# Design review: an antibody Fv against a Nocardioides Asp23/Gls24 protein

The target is the Asp23/Gls24 family envelope stress response protein from Nocardioides.

Target sequence: MSSPPSSPTTPADAAGSEPADRVAAAVLAVAGVDGLHGGAHGEVATYLPGRRVVGVRLRDPGCAVHVVLAWGVPIAGTAELVRRAVNGLVAGPVDVTIEDVSPPTVPAGPAS

Starting Fv, numbered sequentially along each chain: VH: QITLKESGPTLVKPTQTLTLTCTVSGFSKGSYHNHWIRQPPGKALEWLGVIRRGERQQYNAAFMSRLTITKDNSKNQVVLTMNNMDPVDTATYYCARIDRKSVSFFYWGQGTLVTVSS VL: DIQMTQSPSSLSASVGDRVTITCKASQDFIDMLAWYQQKPGKAPKLLIYDPHKRNTGVPDRFSGSGYGTDFTFTISSLQPEDIATYFCQQLALYPQTFGQGTKLEIK

Folding the sequences together gives this model.
Amino acid sequence: MSSPPSSPTTPADAAGSEPADRVAAAVLAVAGVDGLHGGAHGEVATYLPGRRVVGVRLRDPGCAVHVVLAWGVPIAGTAELVRRAVNGLVAGPVDVTIEDVSPPTVPAGPAS
Amino acid sequence: QITLKESGPTLVKPTQTLTLTCTVSGFSKGSYHNHWIRQPPGKALEWLGVIRRGERQQYNAAFMSRLTITKDNSKNQVVLTMNNMDPVDTATYYCARIDRKSVSFFYWGQGTLVTVSS
Amino acid sequence: DIQMTQSPSSLSASVGDRVTITCKASQDFIDMLAWYQQKPGKAPKLLIYDPHKRNTGVPDRFSGSGYGTDFTFTISSLQPEDIATYFCQQLALYPQTFGQGTKLEIK
Repeated sequence: MSSPPSSPTTPADAAGSEPADRVAAAVLAVAGVDGLHGGAHGEVATYLPGRRVVGVRLRDPGCAVHVVLAWGVPIAGTAELVRRAVNGLVAGPVDVTIEDVSPPTVPAGPAS
Repeated sequence: QITLKESGPTLVKPTQTLTLTCTVSGFSKGSYHNHWIRQPPGKALEWLGVIRRGERQQYNAAFMSRLTITKDNSKNQVVLTMNNMDPVDTATYYCARIDRKSVSFFYWGQGTLVTVSS
Repeated sequence: DIQMTQSPSSLSASVGDRVTITCKASQDFIDMLAWYQQKPGKAPKLLIYDPHKRNTGVPDRFSGSGYGTDFTFTISSLQPEDIATYFCQQLALYPQTFGQGTKLEIK
């Protein structure tokens, strides 16, 4: 079997249709989320043929997702939005772990 | 002190590609969390997409097949490219960005009207 | 996508009146909602965010409240300079959708 070509794919093809891909997309659609995180040693992932979905661990039942939040977002509220988004896609409990918070991109003056 | 300014053509023919540039001035380093939003005349605002930290983009699915948002950090610019323009795409196009206080849009450009007609 | 529906689409009120505009979401997004004022030919101006916080320089007569799917924007005593179109926006999920707007006029 020759190596697969590196042809460009559409965003839909790149996202895939696997359950872990749909969970990852739903998590990234939460505006306060800057990314998925694979844990300290890359241990949080779903493994698929030829690739892995970082930051998503499917369970039976439920799901764990590990995220990086944007600076300054409401932490508890953003985690709850992530949980709700994933609950629309998987049955069972959804565990959300916040691994990091992105540094600020534009420091504002003192917040009130 | 942070200001945003949209620039680009004001008239585009159907099927042509629109390219708009948002220039960020003031304190900010990096043009991340910059959004593009449009408003057809007399109608609601439509969120088009965002470029985030690490050049990660999110697009409104209604436009994603013909929409690209990129950045040029050397010029503090965020660029919108929209292919295959149609008269229904006539709108005022805004760039906007969030503040660390919230995810709300505290900073808006003045907007630029783009007319698509033959 | 979360659809945002404002009520009313337009309204007329007298100076000094209390004005209330509502925004209803097609699904619960907790509380990341903003209200904007837009005057003709101008960019929107952020008035209220995180549904009850006033942006810097916004007069006390403007307020907001709500949670989940039902949000309210109030002008406690309408002033002549408040003639504008007002929009809500949910900021929780991409695409960060806007309401269709409420055009406010003075009688």

All structures and binding outcomes here are computed predictions, and none has been measured.

## The VH loops near target Trp71 and Thr105

The first mutant carries VH Lys101Gly in CDR-H3, where the lysine only grazes target Gly72. The predicted result is a gain in affinity. The glycine lies lightly against target Trp71 and Val73, and VH Tyr32 now rests on target Thr105. Shedding a long, little-used side chain may let the loop settle. This mutant becomes the baseline.

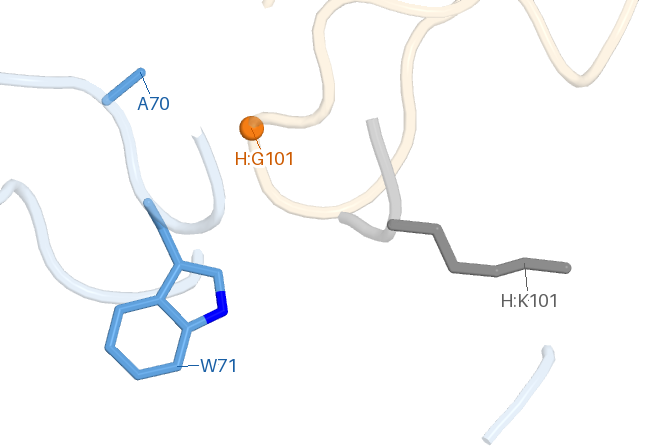
VH Lys101Gly near target Ala70 and Trp71, with the old binder laid onto the new pose, the old side chain gray, the new residue orange and the target blue. Each close-up shows one of several predicted models, with close polar atoms joined by dashes; the text follows the consensus of the predictions, so the two can differ.

VH Gly26Glu adds an acid at a CDR-H1 position with no lasting target contact. Relative to the baseline, it seems to leave modelled complex formation unaffected. The pose shifts and the glutamate brushes target Thr105, probably too lightly to matter. The swap is not kept.

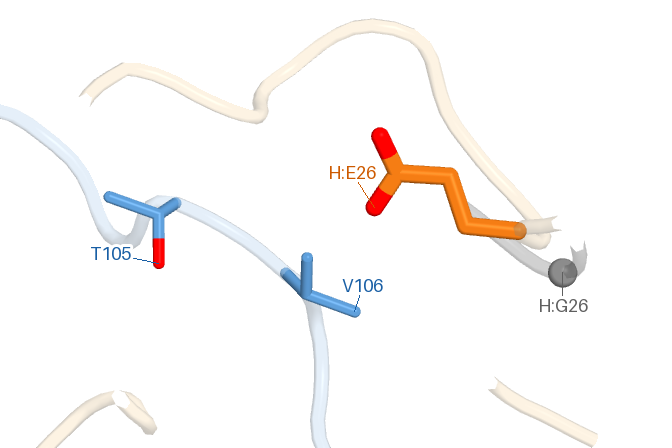
VH Gly26Glu near target Thr105 and Val106, with the old binder laid onto the new pose.

The next mutant combines VH Ser28Gly, Arg53Gln and Arg100His. The serine skims target Val106 and Ala108, VH Arg53 lies against target Pro103 and hydrogen-bonds to its backbone, and VH Arg100 grazes target Trp71. The mutant is predicted to bind about as well as the baseline, which stays. In a shifted pose, the glycine has no steady contact, the glutamine meets target Thr105 and the histidine meets target Pro74. The new contacts may offset the lost ones.

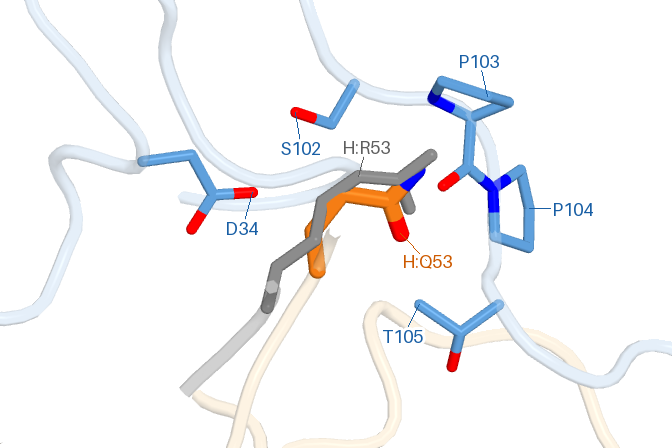
VH Arg53Gln beside target Asp34 and Ser102 through Thr105.

## Around target Ala29 to Asp34 and Ser102 to Thr105

VL Tyr94Lys replaces a CDR-L3 tyrosine that covers target Ala29 and Ala31 and shares a backbone hydrogen bond with that Ala29. With this swap, binding is expected to weaken greatly. The backbone bond survives, but the packing goes and the pose moves. New contacts, including a salt bridge from VH Arg52 to target Asp34, apparently cannot replace a ring lying across small nonpolar residues.

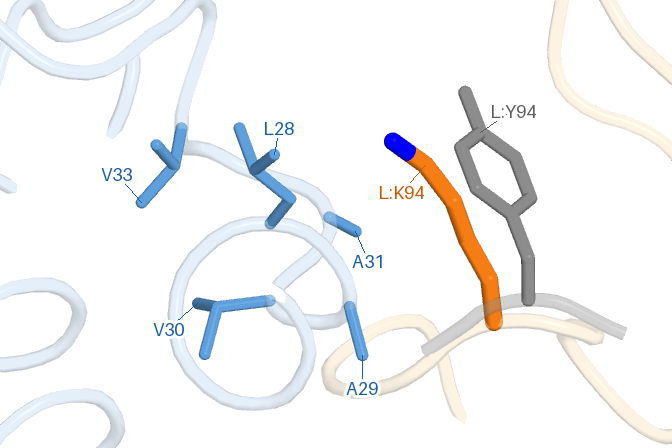
VL Tyr94Lys beside target Leu28 through Ala31 and Val33.

VH His33Glu, VH Asp99Leu and VL Met32Tyr come together. The histidine hydrogen-bonds to target Asp34, the aspartate has no steady partner on the target, and the methionine sits against target Pro74 and Leu81. Compared with the baseline, this mutant shows a gain in predicted affinity, and all three swaps are carried forward.

The glutamate grazes target Gly32, the leucine stays off the target, and the tyrosine keeps only target Leu81. As the pose shifts, VH Tyr32 leaves target Thr105, VH Gly30 forms a backbone hydrogen bond with that threonine, and VH Lys29 settles against target Trp71 and Pro104. This seating of CDR-H1 may explain the gain, though no single swap can be credited.

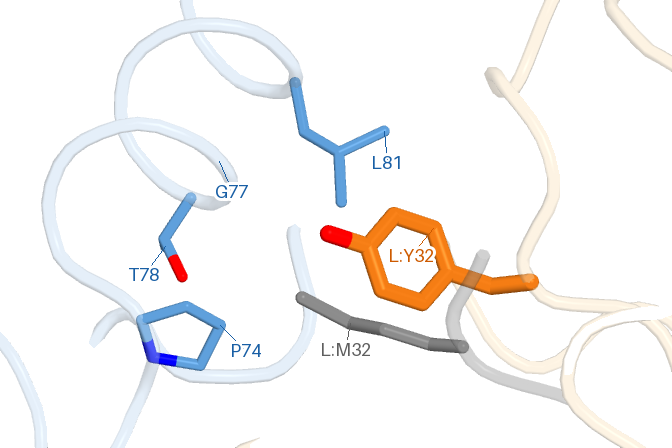
VL Met32Tyr beside target Pro74, Gly77, Thr78 and Leu81.

VH Arg53Phe alters the CDR-H2 arginine that rests on target Ser102 and Pro103 and bonds to the proline's backbone. Its computed binding is much worse than the baseline's. The ring touches target Asp34, Ser102, Pro103 and Thr105, but the pose moves and the new VH Lys29 and Gly30 contacts vanish. Glutamine was tolerated here in an earlier combination, so the position may need a polar side chain more than extra packing.

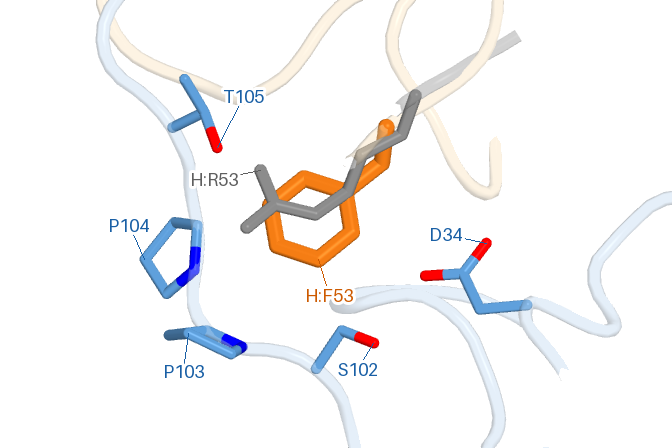
VH Arg53Phe beside target Asp34 and Ser102 through Thr105.

Another mutant joins VH Gly30Thr, VH Phe106Gly and VL Gln96Tyr. The glycine holds the backbone bond to target Thr105, the phenylalanine makes no steady target contact, and the glutamine brushes target Ala31. The prediction is a large loss in affinity. No reliable pose emerges, so contacts cannot explain it. Threonine could strain CDR-H1, or losing the phenylalanine could undermine CDR-H3.

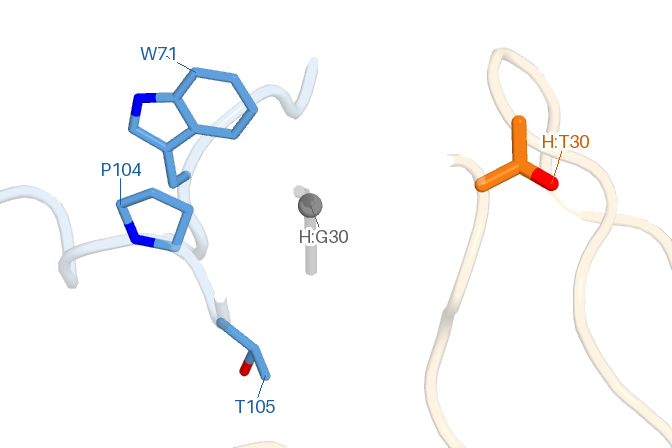
VH Gly30Thr near target Trp71, Pro104 and Thr105, with the mutant laid onto the earlier design's pose.

VH Ile98His changes a CDR-H3 residue that has no regular contact with the target. Relative to the baseline, the swap is predicted to favor complex formation, and it is kept. The histidine only skims target Ala31, but VH Arg100 now bonds to that alanine's backbone and forms a salt bridge with target Asp34. The benefit is probably indirect, through the loop's shape. It comes although VH Glu33 nears the like-charged target Asp34, VH Gln58 loses its bond to target Leu28, and VL Tyr32 leaves target Leu81.

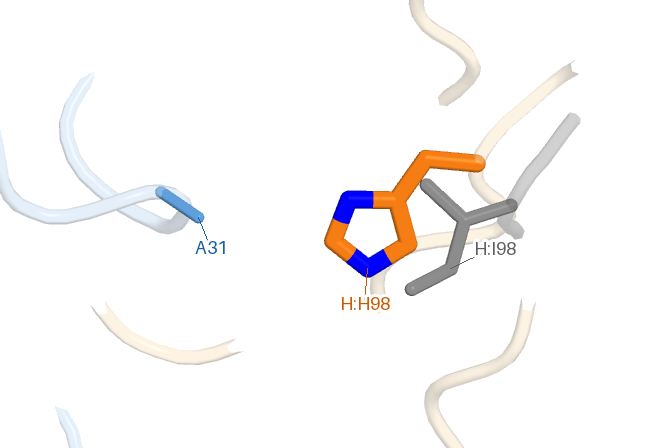
VH Ile98His beside target Ala31.

VH Arg56Asn shortens a CDR-H2 residue with no steady target contact in this baseline. The mutant is predicted to be the weaker binder. The asparagine grazes target Asp34, and the VH Gln58 and VL Tyr32 contacts return, but VH Lys29 leaves target Trp71 and Pro104. Local contacts explain little, though the arginine's charge may help near the acidic target Asp34.

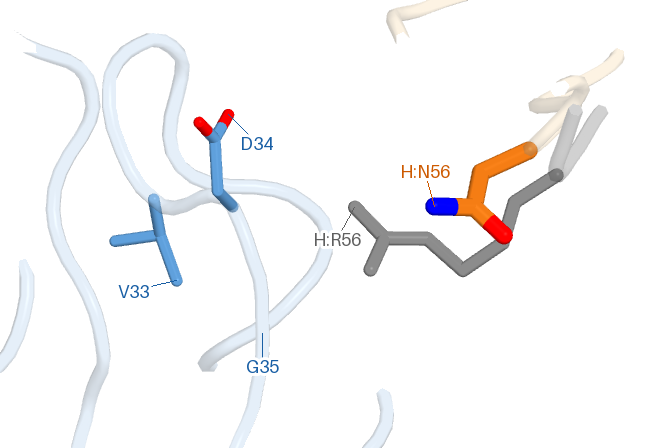
VH Arg56Asn beside target Val33, Asp34 and Gly35.

VH Arg52Phe removes a CDR-H2 arginine that hydrogen-bonds to the backbone of target Leu28 and Val33. With this swap, modelled binding weakens sharply. The phenylalanine finds no lasting contact, the pose shifts, and VH Lys29 and Gly30 lose their hold. Exposed backbone carbonyls probably call for a hydrogen-bond donor, which a phenyl ring lacks.

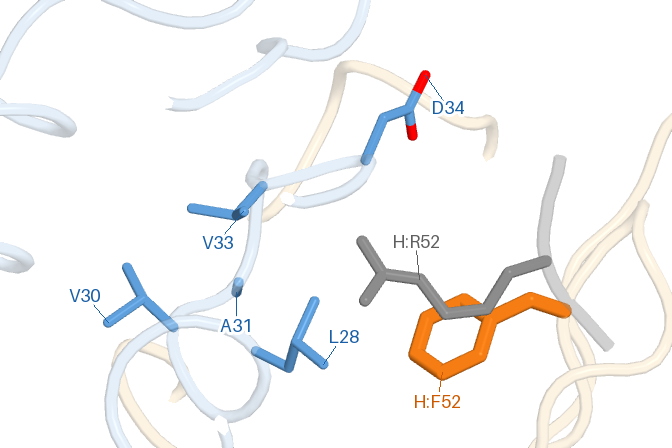
VH Arg52Phe beside target Leu28, Val30, Ala31, Val33 and Asp34.

## The VL loops and CDR-H1

VH Gly30Thr and VH Arg56Asn now appear with VL Ile30Asp. The glycine bonds to target Thr105, the arginine has no steady contact, and the CDR-L1 isoleucine lies on target Glu80, Leu81 and Arg84 in a helix. Against the baseline, the mutant shows a large loss of predicted affinity and cannot be placed with confidence. A charge against target Leu81 is plausibly costly, but VH Arg56Asn is already unfavorable alone, and VH Gly30Thr occurs in both mutants that lack a reliable pose.

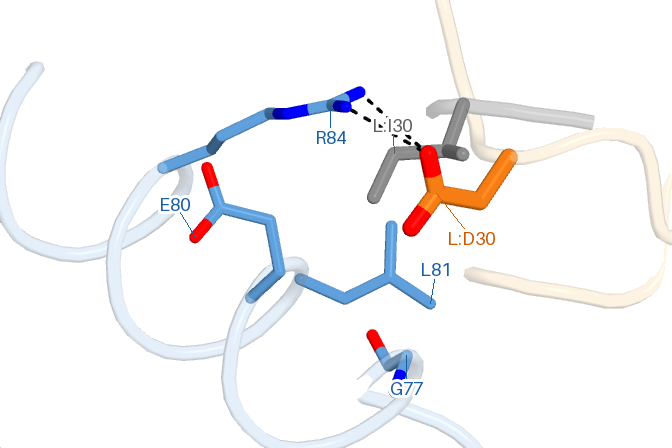
VL Ile30Asp beside target Gly77, Glu80, Leu81 and Arg84.

VL Tyr94Ile puts a branched aliphatic residue in place of the ring, which now spans target Ala29, Val30 and Ala31. Its computed binding is far worse than the baseline's. Isoleucine keeps the backbone bond but covers only target Ala29, and the shifted pose loses the VH Lys29 and Gly30 contacts. Hydrophobicity alone seems insufficient here.

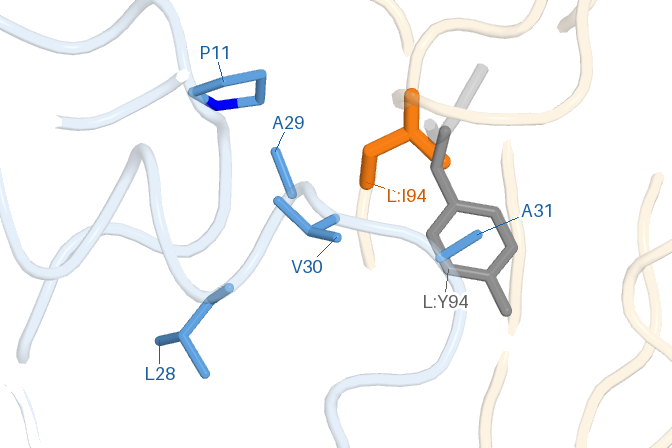
VL Tyr94Ile with target Pro11 and Leu28 through Ala31.

VL Leu91Tyr enlarges a CDR-L3 residue that just reaches target Ala31. The likely result, as modelled, is a steep drop in affinity. The tyrosine touches that alanine just as lightly, while VH Lys29 loses its packing and VH Arg100 picks up target Val73. Direct contacts do not explain the loss, but the larger ring may disturb neighboring loops.

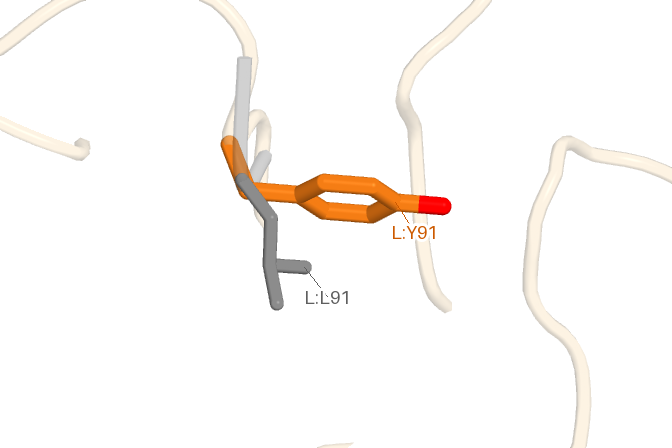
VL Leu91Tyr, with no target residue close enough to be drawn.

VL Tyr94Leu offers another aliphatic shape where tyrosine covers target Ala29 through Ala31. Relative to the baseline, it is predicted to strongly disfavor complex formation. Leucine retains only the bond and packing with target Ala29. VH Lys29 also disengages, and VH Ser31 loses a hydrogen bond to the backbone of target Trp71. Lysine, isoleucine and leucine all preserve the backbone bond, which points to tyrosine's broad side chain as the missing piece.

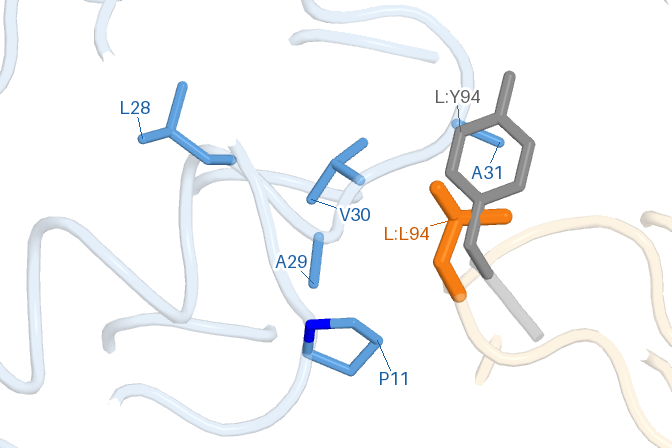
VL Tyr94Leu with target Pro11 and Leu28 through Ala31.

The next mutant carries VH Lys29Leu, VL Ile30Leu and VL Gln96Phe. The lysine rests on target Trp71 and Pro104, the isoleucine on target Glu80, Leu81 and Arg84, and the glutamine lightly on target Ala31. It is expected to be a weaker binder than the baseline. VL Leu30 adds target Gly77 and VL Phe96 presses on target Ala31, but the pose shifts, VH Leu29 finds no partner, and VH Gly30 and Ser31 lose their bonds. The CDR-H1 losses may outweigh the added VL packing, though the swaps are not separated.

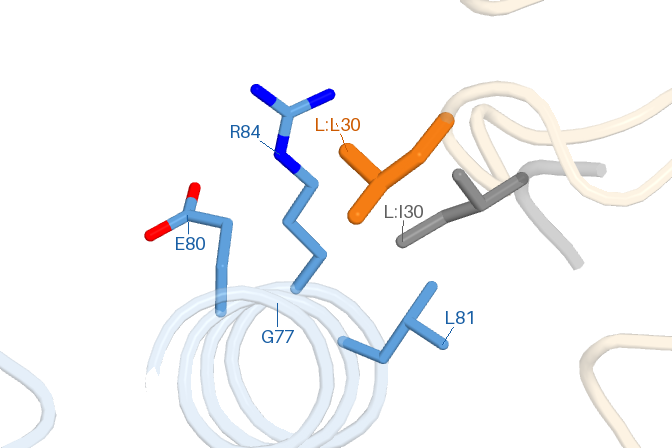
VL Ile30Leu beside target Gly77, Glu80, Leu81 and Arg84.

VH Lys29Asp alone reverses the charge of the residue lying on target Trp71 and Pro104. With this swap, predicted binding weakens greatly. The aspartate makes no steady contact, the pose moves, and VH Ser31 and Arg100 lose their polar links to the target. Since leucine also fails to engage here, lysine's reach and positive charge may both suit the tryptophan ring.

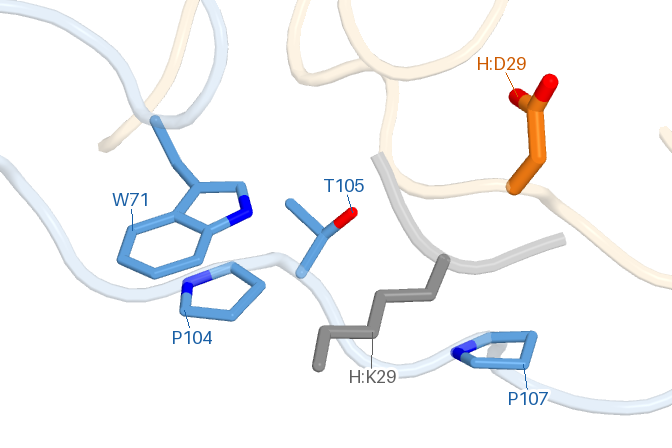
VH Lys29Asp beside target Trp71, Pro104, Thr105 and Pro107.

VH Arg97Lys, VH Ser102Asn and VL Leu93Tyr arrive together. The arginine skims target Thr105, the serine shares a backbone hydrogen bond with target Gly72, and the leucine rests on target Val30. Compared with the baseline, the mutant shows a loss of computed affinity. The tyrosine keeps target Val30, reaches target Leu81 and Ala85, and bonds to that leucine's backbone. However, neither new VH residue holds the target, and VH Lys29 and Gly30 detach as the pose shifts. Again, VL gains may not cover VH losses.

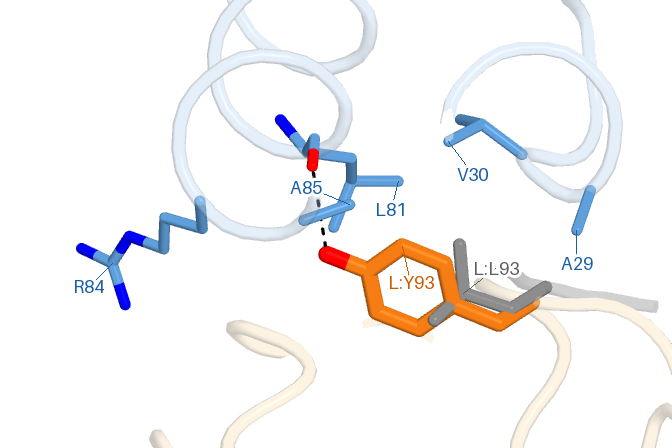
VL Leu93Tyr beside target Ala29, Val30, Leu81, Arg84 and Ala85.

VL Ala92Met lengthens a CDR-L3 residue that pairs its backbone with target Ala31 and touches target Leu81. Its binding is predicted to be far worse than the baseline's. Methionine keeps both contacts, but in the shifted pose VL Asp28 loses its packing on target Arg84, and VL Ile30 comes off target Glu80 and Leu81. The extra bulk probably pries CDR-L1 away from the helix.

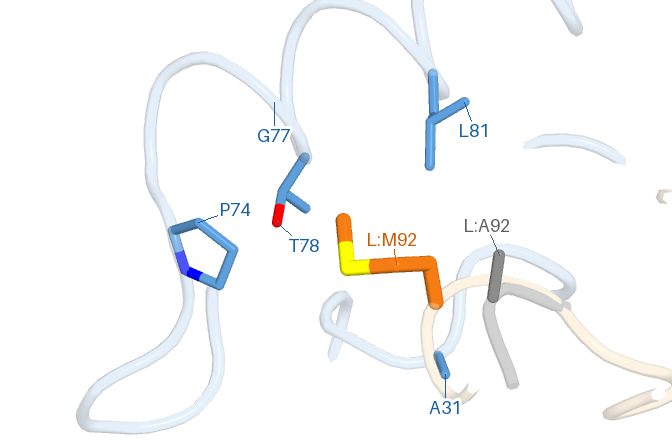
VL Ala92Met beside target Ala31, Pro74, Gly77, Thr78 and Leu81.

## The whole interface

The best design carries VH His33Glu, Ile98His, Asp99Leu and Lys101Gly, together with VL Met32Tyr. It is predicted to bind far better than the starting Fv, and its interface is modelled with confidence.

Final sequence: VH: QITLKESGPTLVKPTQTLTLTCTVSGFSKGSYENHWIRQPPGKALEWLGVIRRGERQQYNAAFMSRLTITKDNSKNQVVLTMNNMDPVDTATYYCARHLRGSVSFFYWGQGTLVTVSS VL: DIQMTQSPSSLSASVGDRVTITCKASQDFIDYLAWYQQKPGKAPKLLIYDPHKRNTGVPDRFSGSGYGTDFTFTISSLQPEDIATYFCQQLALYPQTFGQGTKLEIK

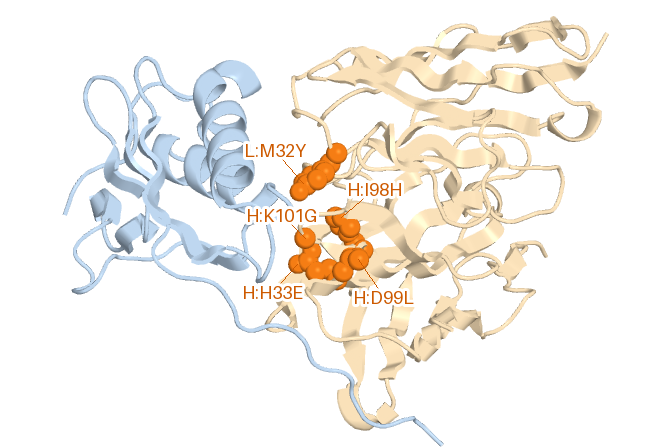
The final complex, with the target pale blue, the binder pale orange and the side chains that differ from the start as orange spheres.

On VL, the predictions favor Tyr94 spread across target Ala29 to Ala31, a small residue at position 92, and leucine over tyrosine at 91. VL Leu93 covers target Val30, while nonpolar VL Ile30 lies on the helix and acidic VL Asp28 pairs with target Arg84, although none of these three is tested alone.

On VH, they favor hydrogen-bond donors at 52 and 53, where arginines reach the target's backbone, and Arg100 placed to pair with target Asp34. They also favor CDR-H1 seated by Lys29, Gly30 and Ser31 against target Trp71, Pro104 and Thr105. VH Ser102 adds a backbone bond to target Gly72. The retained swaps touch the target little themselves, so their value probably lies in positioning these neighbors.

The predictions argue against phenylalanine at VH 52 or 53, asparagine at VH 56, an acid at VH 29, added bulk at VL 91 or 92, and nonaromatic replacements for VL Tyr94. Extra local packing is not favored when it comes at the cost of CDR-H1's hold on the target.